Designing a minibinder for a bacterial thiamine-binding protein domain

The target is a protein from the Terrabacteria group annotated as containing a thiamine-binding protein domain, and the sequence used here may be just one domain of it. The site spans a stretch of its strands and the adjoining loops.

Target sequence: MGLLSRPQTGGLRGNRTVVNTCRVEFVIEPFSDGQPGAHVLAGISAIEAQGLMVAMGPFGSVVEGPTEAVSDAISSMVKSAMADGANRVLVEVTTAP

Starting binder, 91 residues: NLSPEEILDEYVDEMEEYVNTAKLSKKDKKKAKKMIKKIRKAKSLKEKADLLEEFIEEEEKVHNKRTGSHSPYAGSAGMMLKKIREIKKEL

Predicted complex (target, then binder):
Amino acid sequence: MGLLSRPQTGGLRGNRTVVNTCRVEFVIEPFSDGQPGAHVLAGISAIEAQGLMVAMGPFGSVVEGPTEAVSDAISSMVKSAMADGANRVLVEVTTAP
Amino acid sequence: NLSPEEILDEYVDEMEEYVNTAKLSKKDKKKAKKMIKKIRKAKSLKEKADLLEEFIEEEEKVHNKRTGSHSPYAGSAGMMLKKIREIKKEL
């Protein structure tokens, strides 16, 4: 029986990973009478289900985190929001502060 | 239970946090910060409510122009404007 490969720590570089991060501002439309509808809550819940925190501000919502995690969460958000009746989703991706 | 002025002050605080963290141009951020100071210095509840309502509406226009959003009152701004207008009716 051959030897099993051992996991290797990143001792040679001293820095295991450099994670690219981003900030996403998003708006899920429509917003009726200042209350989020089922489509907005579904979209936000889809992001939160990925373990990310959504901050709702005055004019929209923000999520920050590793770019791959945020990207996957945004994909899920769009699917859930559109399935529940969103008619427009705006997404702005920028570098994290 | 918060007083009307305390409610307006909480909304000013929420708007200030937005101004400090949003992707605003330097010009827009400076203009917004001047308005926040003006609102905090208001000498009456009516003046504070009028200025804050105007400020939230203007910042919504700035946000919509930047993002292309068509949604009025997205986020918490709609609830804030509704409450400000209720306070003004009682003045």

All structures and binding effects here are computed predictions, not laboratory measurements. Each mutant is built from, and compared with, the best design so far, called the incumbent. Mutated residues always belong to the binder, and the residues they contact belong to the target.

1. Thr21 grazes the target's Arg23, and loop residue Ser69 hydrogen-bonds to Glu29. Would a mutant with serine in place of Thr21 and glutamine in place of Ser69 bind better or worse than the starting design? Neither; it is predicted to bind about the same, so the start remains the incumbent. Gln69 lies against Val27 and Leu90, perhaps offsetting the hydrogen bonds to Glu29 lost at binder positions 69 and 70.

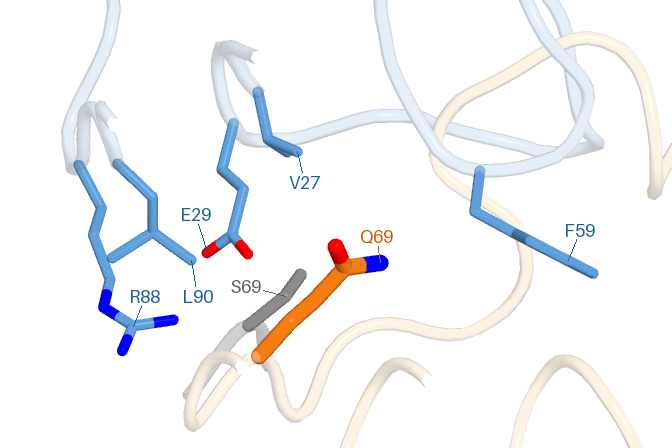
Glutamine in place of Ser69 near the target's Val27, Glu29 and Leu90, with the old side chain gray, the new one orange and target residues blue. Dashes in these pictures mark polar contacts in a single prediction; the text follows the consensus of the predictions, so the two can differ.

2. Met15, in the first helix, rests on Pro58 and Phe59. With glutamate in place of Met15, how does the binder compare with the incumbent? It is predicted to bind worse, and is set aside. No reliable pose emerges, but a charge probably suits this nonpolar patch poorly.

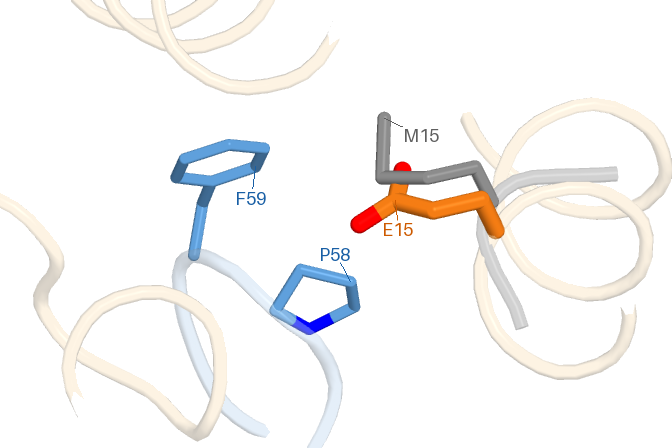
Glutamate in place of Met15, with the target's Pro58 and Phe59.

3. Two loop residues meet the strands: Lys23 brushes Arg23 and Thr94, while His70 leans on Arg88 and bonds to Glu29 through its backbone. Suppose asparagine were put in place of Lys23 and arginine in place of His70; what would happen to binding? It is predicted to improve, and this mutant becomes the incumbent. Asn23 hydrogen-bonds to Glu92, and Arg70 keeps the histidine's contacts despite sharing Arg88's charge. The new bond may help, though neither mutation is tested alone.

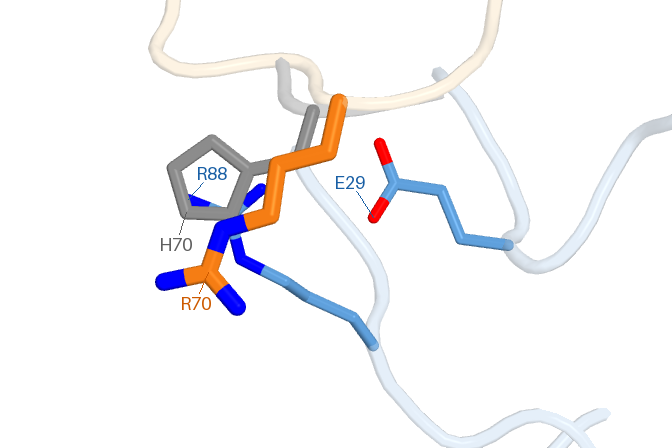
Arginine in place of His70, with the target's Glu29 and Arg88.

4. Glu60, in the third helix, sits against Phe59. What does aspartate in place of Glu60 do to affinity? It raises the predicted affinity and is carried forward. Asp60 still touches the ring, and the binder's His63 gains a hydrogen bond to the Phe59 backbone. The shorter side chain may let the helix settle more snugly.

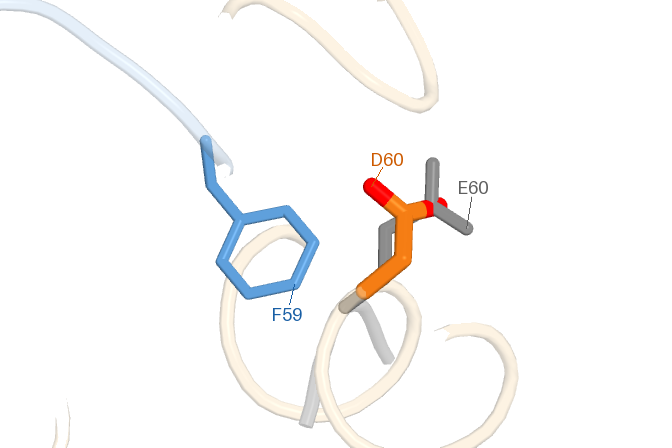
Aspartate in place of Glu60, with the target's Phe59.

5. The binder's Glu59 touches the target's Phe59, while Ser71 nestles against Glu29 and Phe31, hydrogen-bonding to both. Is it true that valine in place of Glu59 and aspartate in place of Ser71 would leave binding unaffected? No, predicted binding drops, and the incumbent stays. Val59 still meets the ring. Asp71 brings a like charge near Glu29 and loses the backbone bond to it, but either mutation could be responsible.

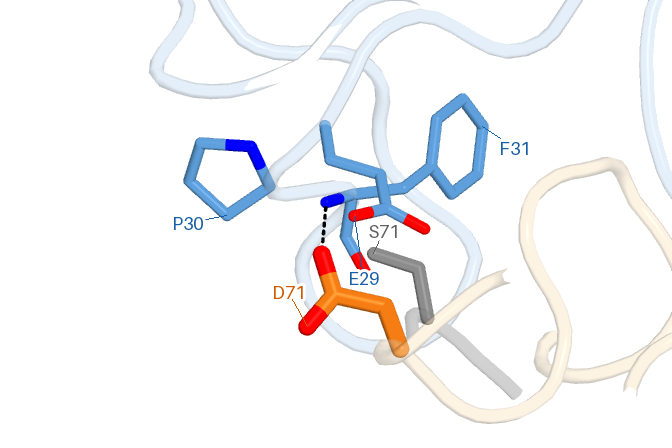
Aspartate in place of Ser71, with the target's Glu29, Pro30 and Phe31.

6. In the fourth helix, Ser76 makes backbone bonds to Gly57 and Pro58 and offers its hydroxyl to the Gly57 backbone; Met80 covers Pro58. Would a mutant with aspartate in place of Ser76 and leucine in place of Met80 hold the target more or less tightly than the incumbent? Less tightly, by prediction, so neither mutation is kept. Asp76 reaches Met56 and holds the backbone bonds but cannot replace the hydroxyl, while Leu80 loses steady contact. Either loss could matter.

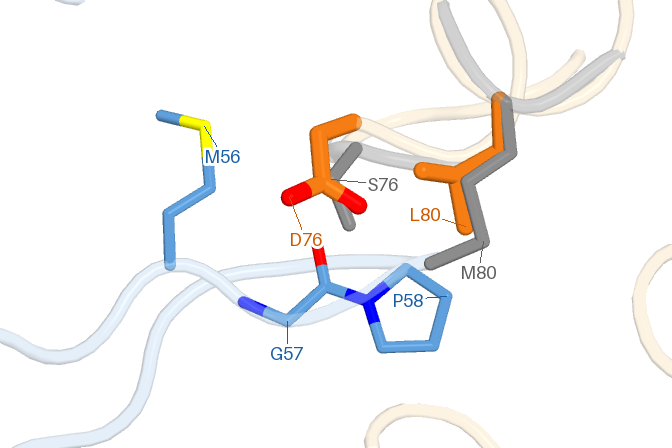
Aspartate in place of Ser76 and leucine in place of Met80, with the target's Met56, Gly57 and Pro58.

7. Glu14 only skims Pro58, whereas Ser76 is hydrogen-bonded to Gly57 and Pro58. How does a mutant with tyrosine in place of Glu14 and isoleucine in place of Ser76 compare? It is predicted to bind far worse and is discarded. Tyr14 bonds to the Met56 backbone, but the serine's hydroxyl bond disappears, along with the binder's His63 bond to Phe59 and Met80 contact with Pro58. Position 76 may need a small hydrogen-bond donor.

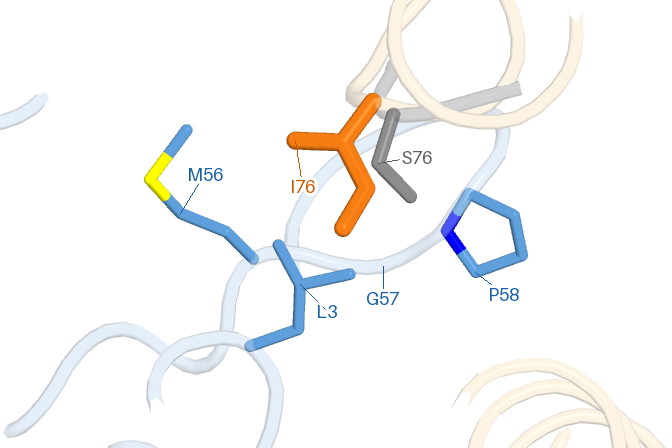
Isoleucine in place of Ser76, with the target's Met56, Gly57 and Pro58.

8. Loop residue Ala74 touches Phe31 and pairs backbones with Gly60; Lys83 has no lasting target contact. What would happen with arginine in place of Ala74 and phenylalanine in place of Lys83? Binding is expected to weaken, leaving the incumbent unchanged. Phe83 stays clear of the target. Arg74 lies on Val27 and Phe59 but gives up the alanine's contacts, and the binder's His63, Ser71 and Met80 lose contacts too, suggesting crowding.

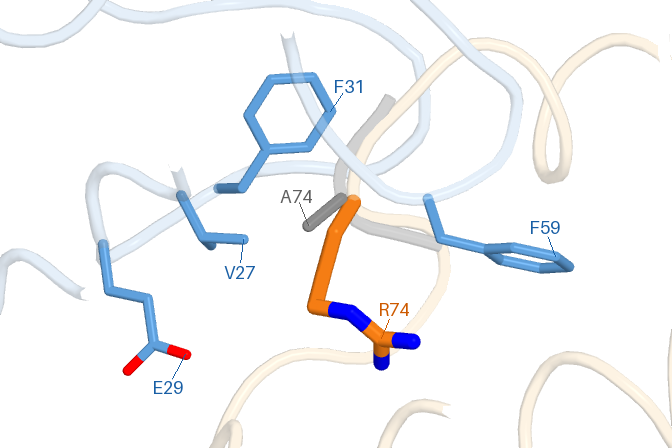
Arginine in place of Ala74, with the target's Val27, Phe31 and Phe59.

9. Ser69 hydrogen-bonds to Glu29, and Ser71 to Glu29 and Phe31. What do alanine in place of Ser69 and aspartate in place of Ser71 do to affinity? They raise it in the model, giving a new incumbent. Ala69 lightly touches Val27, Glu29, Arg88 and Leu90. Asp71 this time keeps the serine's contacts, despite the like charge of Glu29. The contacts do not explain the gain, but the Ser69 bond appears dispensable.

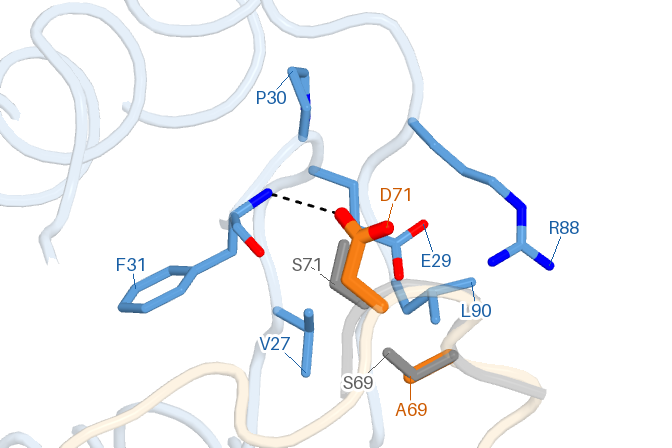
Alanine in place of Ser69 and aspartate in place of Ser71, with the target's Val27, Glu29, Phe31 and Leu90.

10. Tyr18 presses on Pro58 and Phe59, while Ile39 has no steady part in the interface. Would phenylalanine in place of Tyr18 and valine in place of Ile39 leave binding unaffected? No, computed binding falls, and both are dropped. Phe18 keeps the same partners and Val39 gains none, so the contacts offer no explanation.

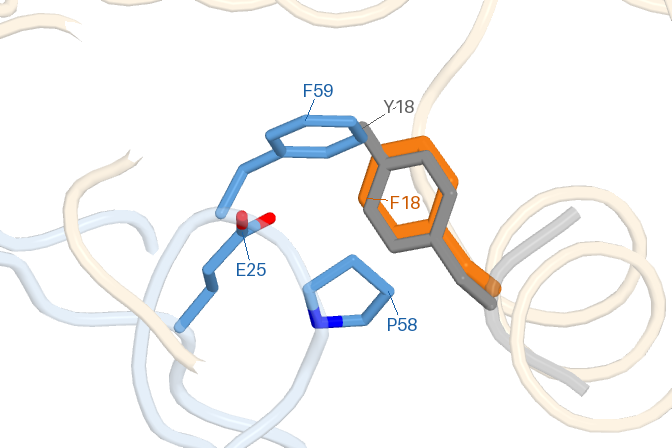
Phenylalanine in place of Tyr18, with the target's Glu25, Pro58 and Phe59.

11. The binder's Glu59 flanks the target's Phe59. Would a mutant with only valine in place of Glu59 bind better or worse than the incumbent? Worse, the prediction says, so glutamate stays. Val59 still touches the ring, but branched valine is a poorer helix former, which may be the cost. This mutation could also account for mutant 5.

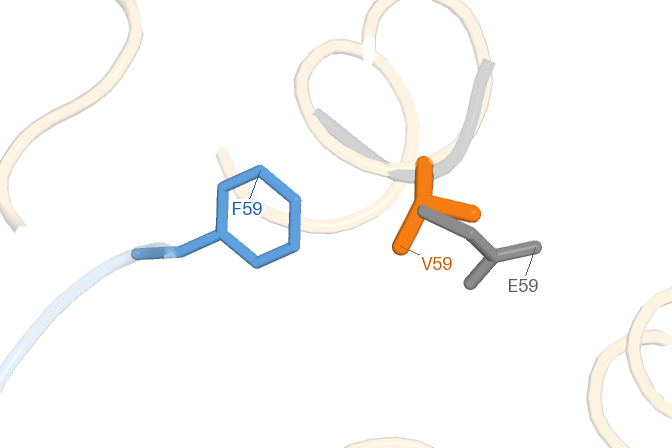
Valine in place of Glu59, with the target's Phe59.

12. Loop residue Gly75 makes glancing contact with Phe31 and the stretch from Met56 to Gly60. With methionine in place of Gly75, how does the binder compare? It is predicted to bind far worse, and glycine is retained. Met75 reaches Val40, Met56 and Gly60, but the binder's His63 and Ala74 lose their bonds to the target's backbone. A large side chain probably wedges the loops apart.

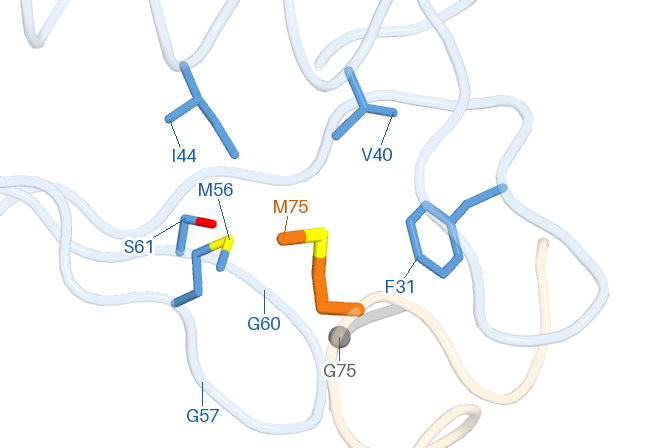
Methionine in place of Gly75, with the target's Val40, Met56 and Gly60.

13. The binder's Glu59 borders Phe59, and Arg70 lies along Arg88 while bonding to Glu29. Suppose asparagine were put in place of Glu59 and glycine in place of Arg70; what then? Binding is expected to weaken greatly, so the incumbent stands. Asn59 keeps its contact and Gly70 its backbone bond, but the Arg88 contact vanishes and the binder's Asp71 slips off Phe31. Glycine may loosen the loop, and asparagine, like valine, is a weak helix former.

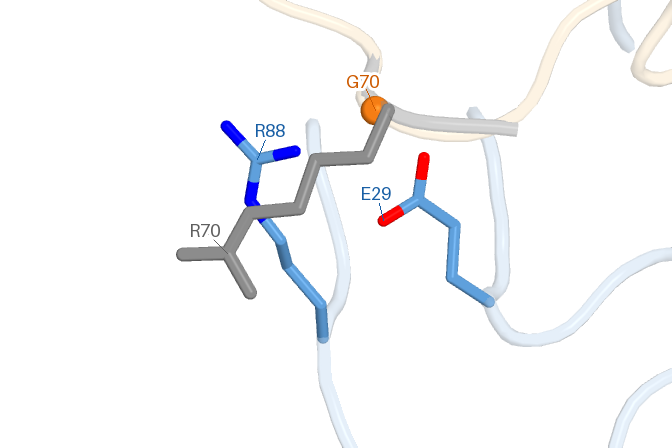
Glycine in place of Arg70, with the target's Glu29 and Arg88.

14. Thr67 just reaches Leu90, and Ala74 contacts Phe31 and Gly60. What do arginine in place of Thr67 and isoleucine in place of Ala74 do to affinity? They lower the predicted affinity sharply and are not kept. Arg67 forms a salt bridge with Glu25, and Ile74 spreads over Val27, Glu29 and Phe31. However, the binder's Ile56 leaves Phe59 and its His63 releases Glu25. The added bulk may shift the third helix.

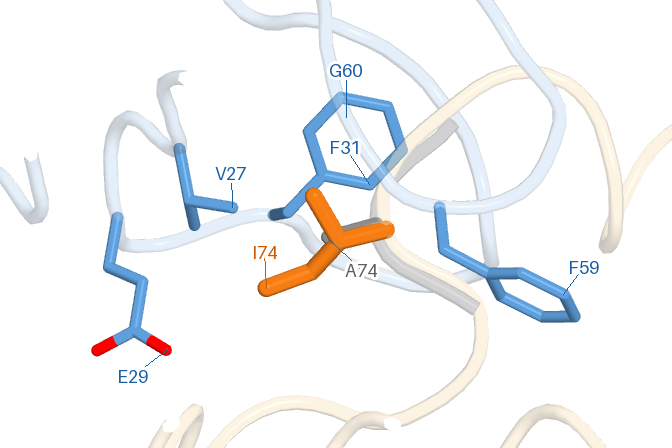
Isoleucine in place of Ala74, with the target's Val27, Glu29 and Phe31.

15. Glu14 grazes Pro58, and Ala74 sits by Phe31, bonded to Gly60. Is it true that aspartate in place of Glu14 and threonine in place of Ala74 would leave binding unaffected? No, predicted binding rises, and this mutant becomes the incumbent. Asp14 remains marginal. Thr74 keeps the alanine's contacts, meets Val27 and hydrogen-bonds to the Phe59 backbone. The binder's Gly75 gains a backbone bond to Pro58, though its His63 releases Glu25 and its Asp71 lifts off the Phe31 ring. Threonine's modest size and hydroxyl plausibly fit better than arginine or isoleucine, but its effect is not isolated.

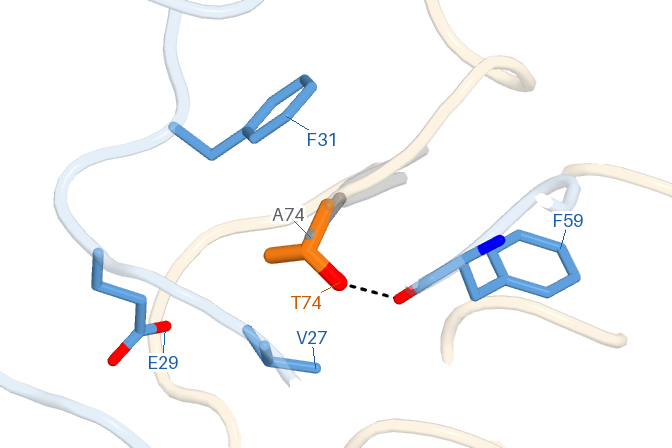
Threonine in place of Ala74, with the target's Val27, Phe31 and Phe59.

16. His63 touches Phe59 and bonds to its backbone; Asp71 bonds to Glu29 and Phe31. Would a mutant with tyrosine in place of His63 and glutamate in place of Asp71 bind better or worse? Far worse in the model, so the incumbent holds. Tyr63 covers Val27 and Phe59 without the hydrogen bond. Glu71 loses its bond to Glu29 while the like charges stay close, and the binder's Thr74 lets go of Gly60. The larger side chains seem to disrupt the bonding network.

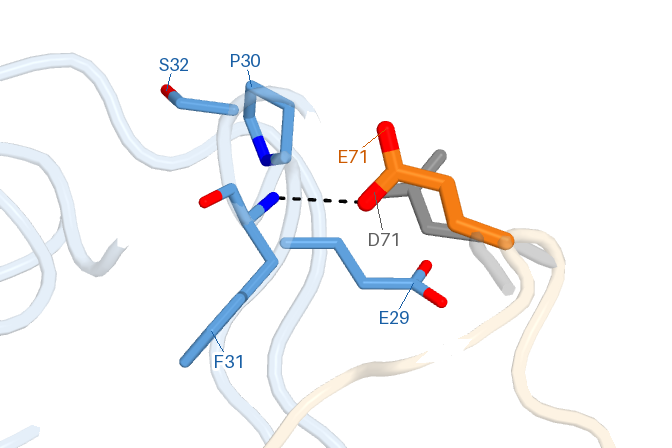
Glutamate in place of Asp71, with the target's Glu29, Pro30 and Phe31.

17. Ala32, in the second helix, has no steady target contact, and Ala69 brushes Val27, Glu29, Arg88 and Leu90. How does a mutant with leucine in place of Ala32 and glycine in place of Ala69 compare? It is predicted to bind far worse and is set aside. With no trustworthy pose, the cause is uncertain: leucine might strain the fold, or glycine slacken the loop.

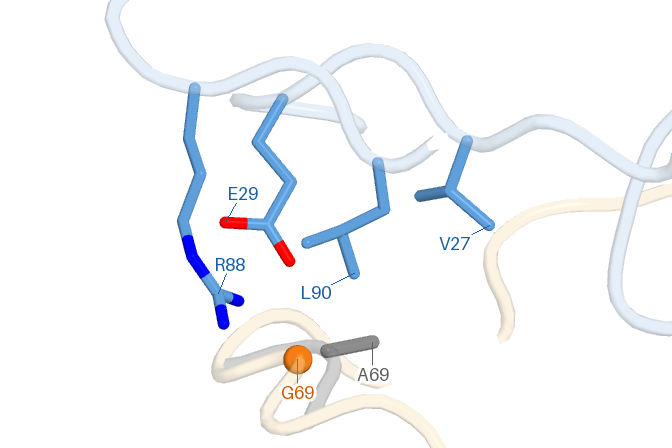
Glycine in place of Ala69, with the target's Val27, Glu29, Arg88 and Leu90.

18. In the fourth helix, Gly78 skims Gly34, and Met79 rests on Gly34 and Gln35. What would happen with tyrosine in place of both Gly78 and Met79? Binding is expected to weaken, and the incumbent stays. Tyr78 lies on Asp33 and Gly34, and Tyr79 hydrogen-bonds to Gln35 and the Gly34 backbone. These added contacts leave the decline unexplained.

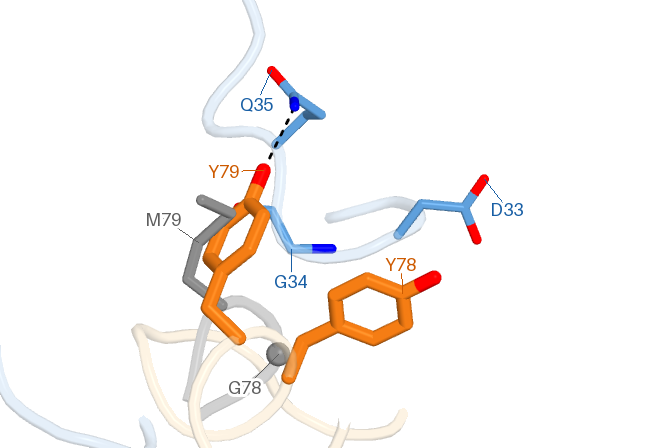
Tyrosines in place of Gly78 and Met79, with the target's Asp33, Gly34 and Gln35.

The best design is mutant 15, which carries Asp14, Asn23, Asp60, Ala69, Arg70, Asp71 and Thr74. It is predicted to bind far better than the start, with a confidently modelled interface.

Final sequence: NLSPEEILDEYVDDMEEYVNTANLSKKDKKKAKKMIKKIRKAKSLKEKADLLEEFIEEEDKVHNKRTGARDPYTGSAGMMLKKIREIKKEL

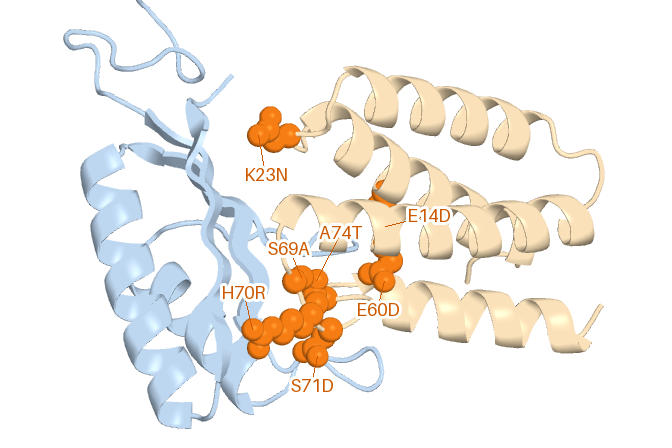
The final complex, with the target pale blue, the binder pale orange and side chains that differ from the start as orange spheres.

What does this target want from a binder? The predictions favor enclosing its Pro58 and Phe59 with the binder's nonpolar Met15, Ile56 and Ala77 and aromatic Tyr18, alongside Glu59, a short Asp60 and a hydrogen-bonding His63. On the strands, the binder's Arg66 supplies a positive charge for Glu25 and Glu92, and its Asn23 a polar partner for Glu92.

They also favor a compact binder loop running into the fourth helix: Ala69, Arg70 and Asp71 along the target's Glu29 and Arg88, then Thr74, Gly75 and Ser76 bonding to the target's backbone from Gly57 to Gly60. They disfavor a negative charge at binder position 15, valine at 59 and bulk at 75. Paired mutations also caution against large residues at 63 and 74, losing the hydroxyl at 76, and glycine at 69 or 70. Extra contacts alone are a poor guide here, especially when they displace hydrogen bonds to the target's backbone.